# Swapping side chains on a minibinder against a bacterial Aha1-like domain

The surface covered by this 72-residue minibinder ran along a helix of the target and across neighboring strands and loops, where aromatic side chains lay among glycines and charged residues. The target was a bacterial Activator of Hsp90 ATPase homologue 1/2-like C-terminal domain-containing protein.

Target sequence: MSAKPVEIIEIFDTSIDKVWTALTTKSAFDKWYFDIETFVPEVGFDFEFYGGSYLHHCKIVEIEPTKKLVYTWKYPVYEGNSIVTFRLEELTDEIGPQTKLTLIHEGIETFPPDDKNFSRESFEAGWTEIIRISLKNYLEGNSEEDSKVE

Starting binder: MSRKLIERLIELLDTPMPLHWMEERLTRFFDPESRAKAKALFDKARENKTEEDEEEAKRFLREKLEEMLARQ

Co-folded model of the target and the binder:
Amino acid sequence: MSAKPVEIIEIFDTSIDKVWTALTTKSAFDKWYFDIETFVPEVGFDFEFYGGSYLHHCKIVEIEPTKKLVYTWKYPVYEGNSIVTFRLEELTDEIGPQTKLTLIHEGIETFPPDDKNFSRESFEAGWTEIIRISLKNYLEGNSEEDSKVE
Amino acid sequence: MSRKLIERLIELLDTPMPLHWMEERLTRFFDPESRAKAKALFDKARENKTEEDEEEAKRFLREKLEEMLARQ
Repeated sequence: MSAKPVEIIEIFDTSIDKVWTALTTKSAFDKWYFDIETFVPEVGFDFEFYGGSYLHHCKIVEIEPTKKLVYTWKYPVYEGNSIVTFRLEELTDEIGPQTKLTLIHEGIETFPPDDKNFSRESFEAGWTEIIRISLKNYLEGNSEEDSKVE
Repeated sequence: MSRKLIERLIELLDTPMPLHWMEERLTRFFDPESRAKAKALFDKARENKTEEDEEEAKRFLREKLEEMLARQ
């Protein structure tokens, strides 16, 4: 059985350090991600948060500063275990700092198959909002998007 | 909160994103009373597992977001 993971790729017009900070800092999470009470970017660190009424539990399993962050992703009340990977790559070009972020979510097929909220399509749509709308808005700033320079 | 961001949030109501993420992520800018109403509607949809309750919850979010957009 072959299960297709969710994969979201986005390029931000900002430095890799800024993206990494956004992925590892509680005060940043409050602006773009979920309300995670405590986050310590160390392998083995467990954290929990609610998305609506659903409790999420994650454990960090890999960190390579400015390059890779991996944590398990499961719902204690439901069966299944998955893995979320954030991978960063600095793009070398002539215009300025750009960072490529690749989000990969594997193991979604292990969640309850009769709940459409746990479908690959649902997670793909949700991660698209999180990465391409919320994170992008955070990294590029609300007021700067409203301003016309020309 | 910018007009552009609100417009993008309204578009999410037509996506298949997880309902519990939809609630959490779209209501973070709501006043406390509206946020509590949204929670009650999404809890009802989760418990009953009906399309009617889902659509009621989404309709409330759309109405509220459109009110916010009109004030920008």

All structures and changes in binding described here came from computation, and none was observed in an experiment. Each candidate carried a few swaps in the binder and was compared with the template, the best design up to that point. The starting binder served as the first template.

## 1. T15I + W21I + E23T

T15I + W21I + E23T was predicted to bind far worse, and no reliable pose emerged. The binder's Trp21, in helix 2, had nestled among target Phe34, Trp73, Phe123, Gly126, Trp127 and Ile130 and hydrogen-bonded to His56. Isoleucine is smaller and lacks that ring NH. Since binder Thr15 and Glu23 had only grazed the target, losing the tryptophan was the likeliest cause.

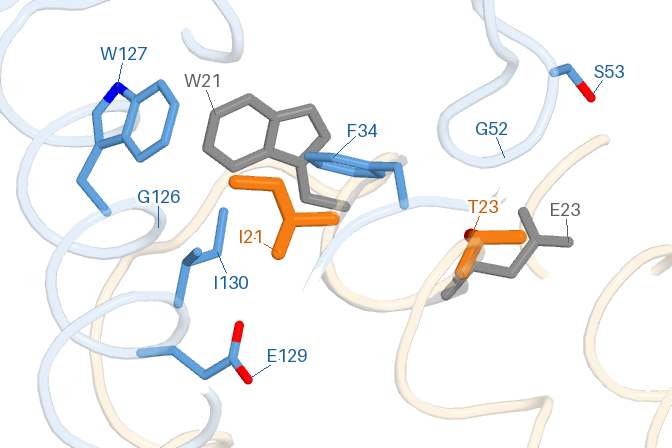
W21I and E23T laid onto the earlier pose near target Phe34, Gly52, Trp127 and Ile130, with old side chains gray, new ones orange and target residues blue. The close-ups each come from a single predicted structure, whose polar contacts are dashed; the description keeps to bonds found in a majority of the models.

## 2. M17Y + E23W + R25E

The calculation strongly disfavored M17Y + E23W + R25E and could not place it with confidence. In helix 2, binder Arg25 had formed a salt bridge with target Glu129 and hydrogen bonds to Ser134 and the backbone of Trp32 and Tyr33. Glutamate would probably repel Glu129. Tyrosine might also have crowded the loop where binder Met17 lay against target Ala125 and Gly126.

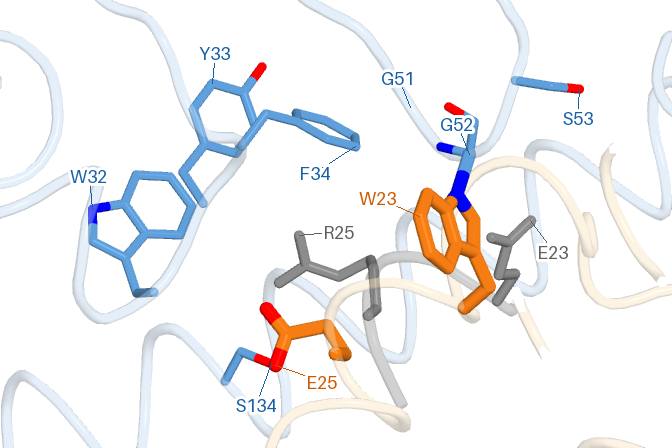
R25E and E23W near target Trp32, Tyr33, Gly52 and Ser134.

## 3. P16V + P18N + R25L

Predicted affinity fell steeply with P16V + P18N + R25L, again without a trustworthy pose. Leucine could supply neither the charge nor the side-chain hydrogen bonds of binder Arg25. The binder also lost the loop prolines that had rested on target Glu121, Ser122 and Ala125, so a slacker loop was an equally plausible explanation.

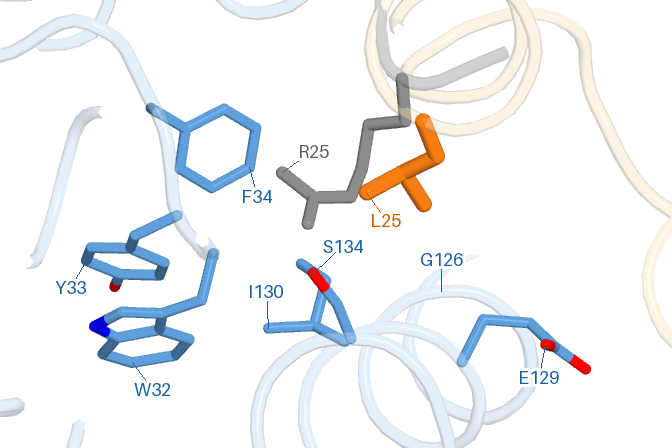
R25L near target Tyr33, Phe34, Glu129 and Ser134.

## 4. R8H + H20F

R8H + H20F ranked better and became the template. Binder Phe20, in helix 2, kept the histidine's contacts with target Gly51 and Tyr54 and its backbone hydrogen bond to Gly52, while also reaching His56, Tyr75, Asn117 and Phe118. A larger, nonpolar ring seemed to suit this aromatic patch. In helix 1, binder His8 touched target Ile133 as arginine had, which pointed to position 20 without proving it responsible.

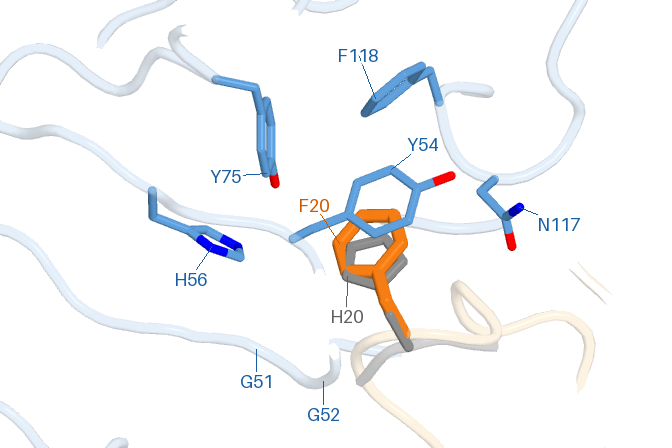
H20F among target Tyr54, His56, Tyr75, Asn117 and Phe118.

## 5. L5V + E23Q

With L5V + E23Q, the binder was predicted to bind worse. Its position 5, in helix 1, remained marginal, and Gln23 settled against target Gly52. Elsewhere, binder Arg25 lost its packing on target Tyr33 and Phe34, and binder Arg28 its hydrogen bond to target Ser134. Those indirect losses may have mattered, but could not be traced to either swap.

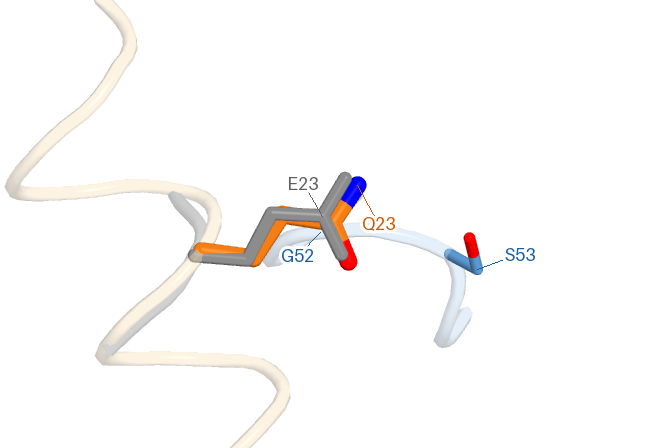
E23Q beside target Gly52 and Ser53.

## 6. E23K + R25E

E23K + R25E ranked far worse. Binder Glu25 held no lasting contact where arginine had been extensively engaged, consistent with an acid being unwelcome near target Glu129. The pose shifted, drawing binder Pro16 off target Ala125 and binder Pro18 off target Ser122. The new Lys23 hydrogen-bonded to the backbone of target Tyr33, but evidently did not compensate.

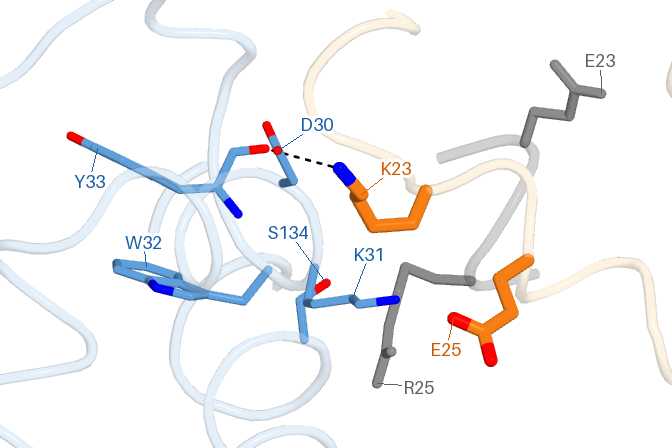
R25E and E23K near target Asp30, Trp32, Tyr33 and Ser134, with the old binder laid onto the new pose.

## 7. E24S + R25K

The calculation favored E24S + R25K, and both swaps were carried forward. Binder Lys25 gave up arginine's contacts with target Trp32, Tyr33, Phe34 and Ile130, yet kept the Glu129 salt bridge and Ser134 hydrogen bond. Neighboring Ser24 lost packing but still bonded to the backbone of target Gly52, while binder His8 gained a hydrogen bond to target Glu129. The contacts did not fully explain the gain, but suggested that positive charge mattered more at position 25 than arginine's shape.

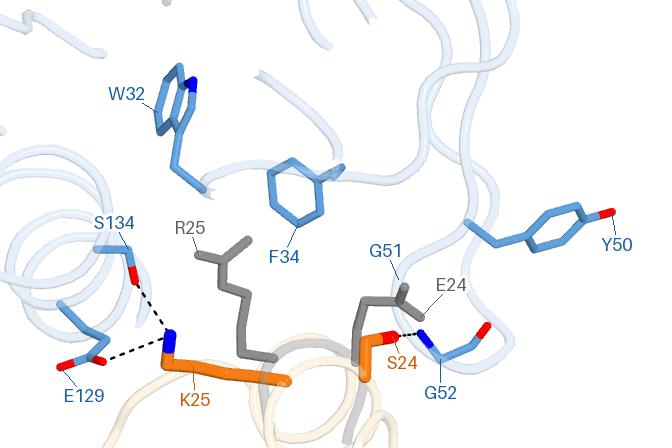
R25K and E24S near target Phe34, Gly52, Glu129 and Ser134.

## 8. L12I + M17L

Although chemically conservative, L12I + M17L was predicted to bind far worse. Binder Ile12, in helix 1, still touched target Glu129. Binder Leu17 kept target Ala125 and Gly126 but lost methionine's contact with Glu129, and adjacent Pro16 left target Glu121. Altered branching may have spoiled the fit along the target helix, though such small changes hardly accounted for so large a drop.

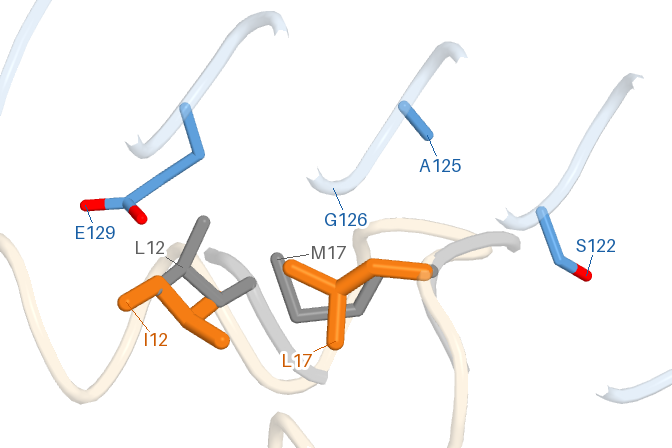
M17L and L12I near target Ala125, Gly126 and Glu129.

## 9. L5M + L12M

Predicted affinity fell for L5M + L12M. Binder position 5 stayed clear of the target, and Met12 lay against target Glu129 as leucine had. Binder Lys25 traded packing on target Glu129 for Ile130, and binder Pro16 again left target Glu121. These rearrangements offered no clear cause.

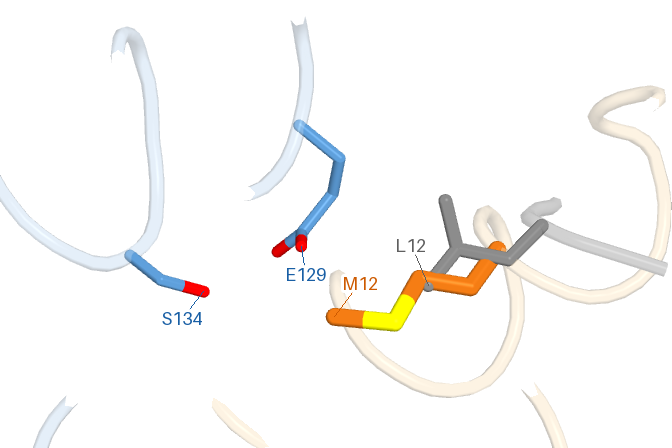
L12M near target Glu129 and Ser134.

## 10. K25E + R28F

K25E + R28F was heavily disfavored by the calculation. Binder Phe28, in helix 2, spread along the target from Asp30 to Phe34, but Glu25 lost lysine's salt bridge to target Glu129 and hydrogen bond to Ser134. The pose moved, and binder Pro16 lost its hold on the target helix. New aromatic packing apparently could not offset the charge reversal and displaced loop.

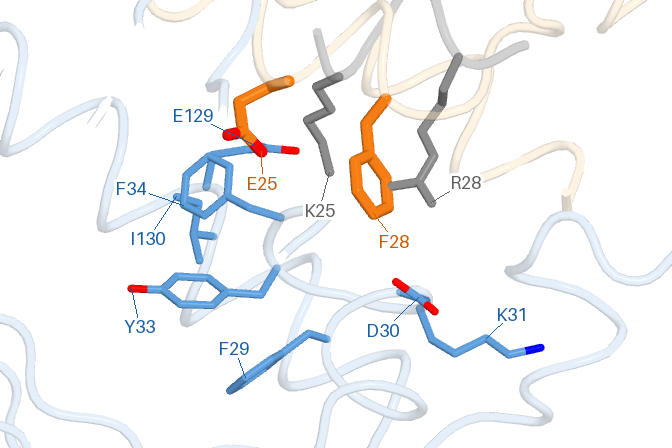
R28F and K25E near target Asp30, Tyr33, Phe34 and Glu129.

## 11. S2E + D43R

The S2E + D43R candidate ranked worse. In helix 3, binder Asp43 had hydrogen-bonded to target Ser53, whereas arginine found no stable partner. Binder Arg46 picked up Ser53, but binder Ser24 lost its bond to target Gly52. Since position 2, near the binder's N-terminus, had hardly been engaged, disturbed bonding to this target loop seemed the likelier cause.

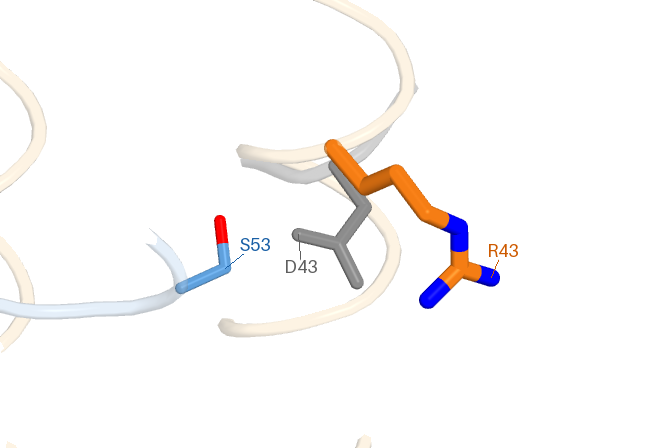
D43R beside target Ser53.

## 12. M1K + L12T

M1K + L12T sent predicted affinity sharply down. At the binder's tip, Lys1 lost methionine's faint contact with target Asp146 and Ser147. Binder Thr12 only skimmed target Glu129, against which leucine had packed. Short, polar and less suited to helices, threonine may have weakened both that contact and helix 1, although its effect was not isolated.

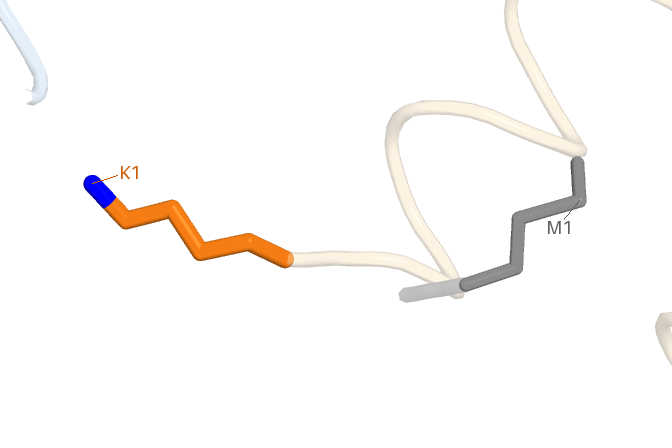
M1K with the old binder laid onto the new pose and no target residue close enough to be drawn.

## 13. P18Q + E54Y

P18Q + E54Y ranked far worse and yielded no dependable pose. Binder Pro18 had sat against target Ser122 just before helix 2, and binder Glu54, in helix 4, had formed a salt bridge with target Lys116. Glutamine lacks proline's rigidity and tyrosine lacks the negative charge, so either swap could have been responsible.

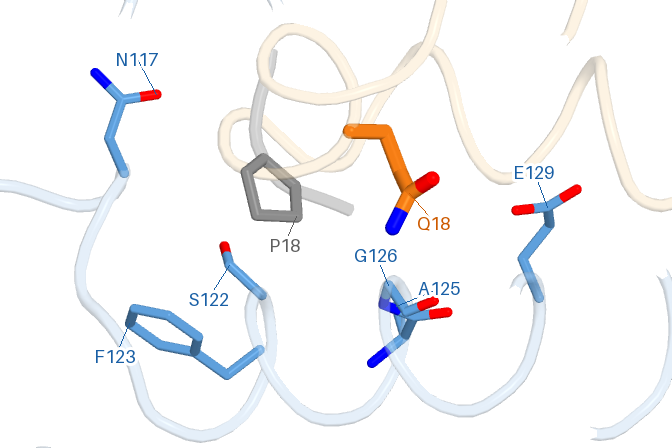
P18Q near target Asn117, Ser122 and Phe123.

## 14. F20H + K25R

Restoring two starting residues with F20H + K25R lowered predicted affinity. Binder Arg25 recovered its wider network, but His20 lost the ring contacts with target His56, Tyr75, Asn117 and Phe118. Binder His8 and Met17 also let go of target Glu129. The result supported phenylalanine at position 20, although the two reversions could not be separated.

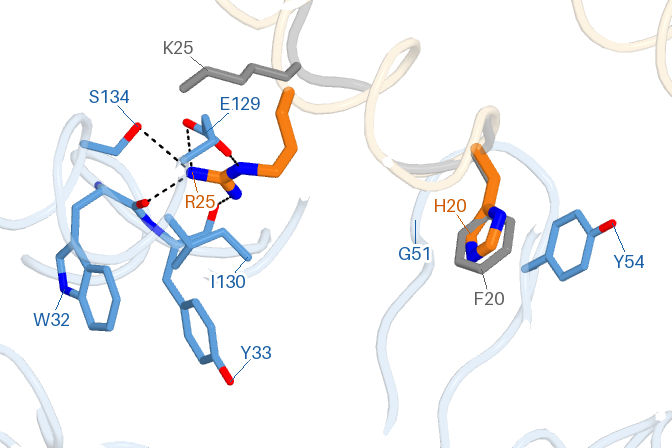
F20H and K25R near target Tyr33, Tyr54, Glu129 and Ser134.

## 15. E23Q + R46L

E23Q + R46L was predicted to bind better and took over as the template. Binder Gln23 touched target Gly52 and binder Leu46, in helix 3, touched target Tyr54, just as their predecessors had. Binder Lys49 newly met target Asp115. Leucine may have made a better nonpolar partner for the tyrosine ring, but the contacts explained little. E23Q had also appeared in the disfavored candidate 5, so its own value remained uncertain.

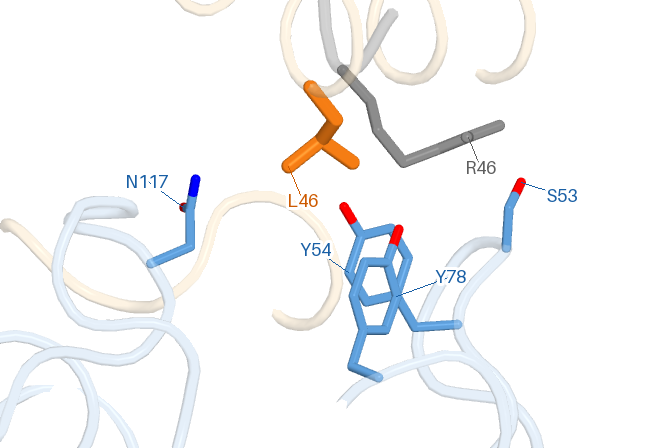
R46L near target Ser53, Tyr54 and Asn117.

## 16. L5F + K39M

L5F + K39M left predicted affinity essentially unchanged, and the template was kept. Binder Phe5 reached target Glu144 and Glu145, while binder Met39, in helix 3, remained only fleetingly near target Ser53. Binder Gln23 gained hydrogen bonds to Ser53, but binder Ser24 lost its bond to target Gly52. Gains and losses may simply have canceled.

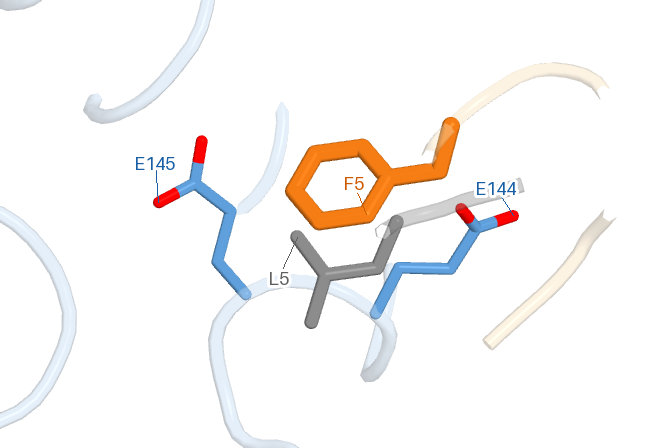
L5F beside target Glu144 and Glu145.

## 17. H8S + P18N + F20G

The calculation ranked H8S + P18N + F20G far worse and settled on no credible pose. Glycine removed the binder ring that had occupied the patch around target Tyr54, Tyr75 and Phe118. Also gone were binder Pro18, against target Ser122 and Phe123, and binder His8, against target Glu129 and Ile133. Lost packing and a more flexible backbone probably both contributed.

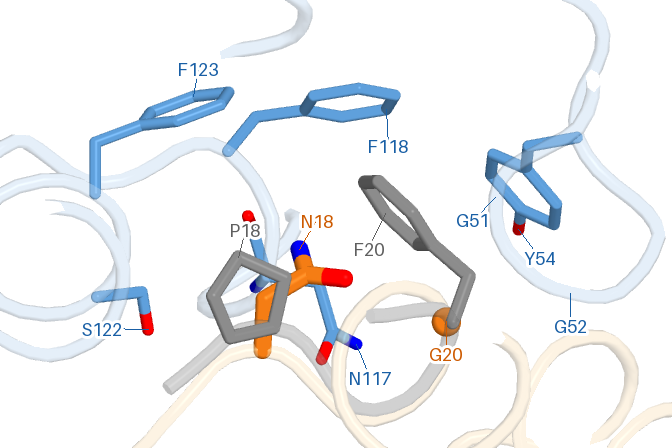
F20G and P18N laid onto the earlier pose near target Tyr54, Phe118, Ser122 and Phe123.

## 18. F20H + W21F

For F20H + W21F, predicted affinity dropped a long way. Binder Phe21 stayed in the tryptophan's pocket but lost target Trp127 and the hydrogen bond to His56. Binder His20 gained a hydrogen bond to target Tyr75 while losing Gly51, His56, Asn117 and Phe118. The drop exceeded that of candidate 14, which also carried F20H, hinting that the pocket needed the full tryptophan ring system, though the backgrounds differed.

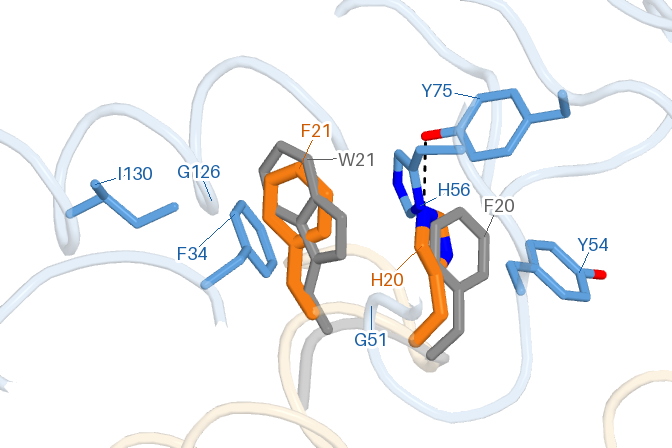
W21F and F20H near target Phe34, His56, Tyr75 and Ile130.

## 19. T15S + S24D + F30V

T15S + S24D + F30V was favored by the calculation and became the template. Binder Asp24 kept serine's contact with target Gly51 and hydrogen bond to the Gly52 backbone, and added packing on Gly52. A short hydrogen-bond acceptor plausibly suited this exposed backbone. The binder's loop residues Ser15 and Val30 merely brushed the target, while its Met1 and Leu5 gained contacts with target Ser147 and Glu144. No single swap could be credited.

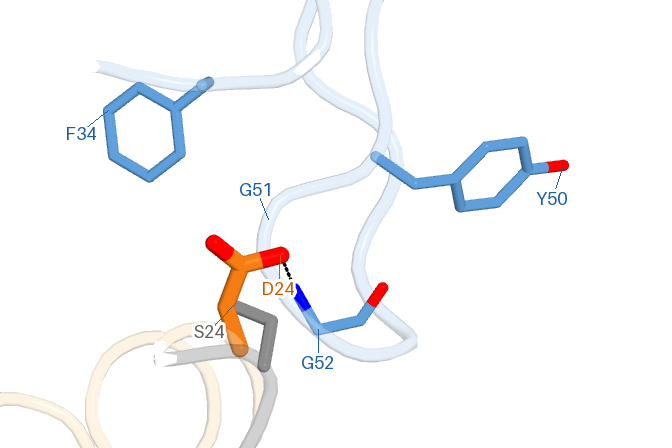
S24D near target Phe34, Tyr50, Gly51 and Gly52.

## The resulting design

Candidate 19 was the best overall. It ranked far better than the starting binder and had a confidently predicted interface, carrying R8H + T15S + H20F + E23Q + E24D + R25K + F30V + R46L relative to the start.

Final binder: MSRKLIEHLIELLDSPMPLFWMQDKLTRFVDPESRAKAKALFDKALENKTEEDEEEAKRFLREKLEEMLARQ

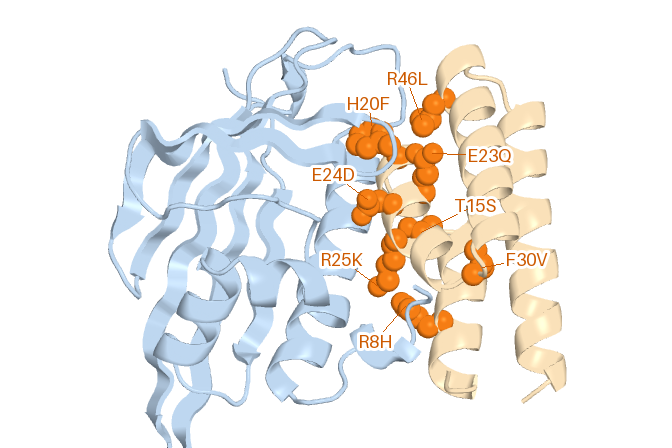
The whole final complex, with the target pale blue, the binder pale orange and side chains that differ from the start as orange spheres.

## What the predictions favored against this target

The predictions favored an interface built on binder helix 2. Its Trp21 filled the pocket lined by target Phe34, Trp73, Phe123 and Trp127 and bonded to His56, while its Phe20 covered target Tyr54, Tyr75 and Phe118. Binder position 25 called for a positive side chain facing target Glu129, with lysine in the best design. At binder position 24, serine and aspartate both appeared in improved candidates, each bonding to the backbone of target Gly52.

Around this core, the favored designs retained binder Leu12, Pro16, Met17 and Pro18 along the target helix, binder Asp43 against target Ser53, and binder Glu54 against target Lys116. The best also placed binder His8 by target Glu129 and binder Leu46 on target Tyr54.

Because swaps always came in groups, these preferences remained inferences. The calculations argued for avoiding smaller side chains at binder positions 20 and 21, glutamate or leucine at 25, loss of the loop prolines, and even mild replacements at 12 and 17. Extra contacts at the edge of the site did not by themselves ensure better predicted binding.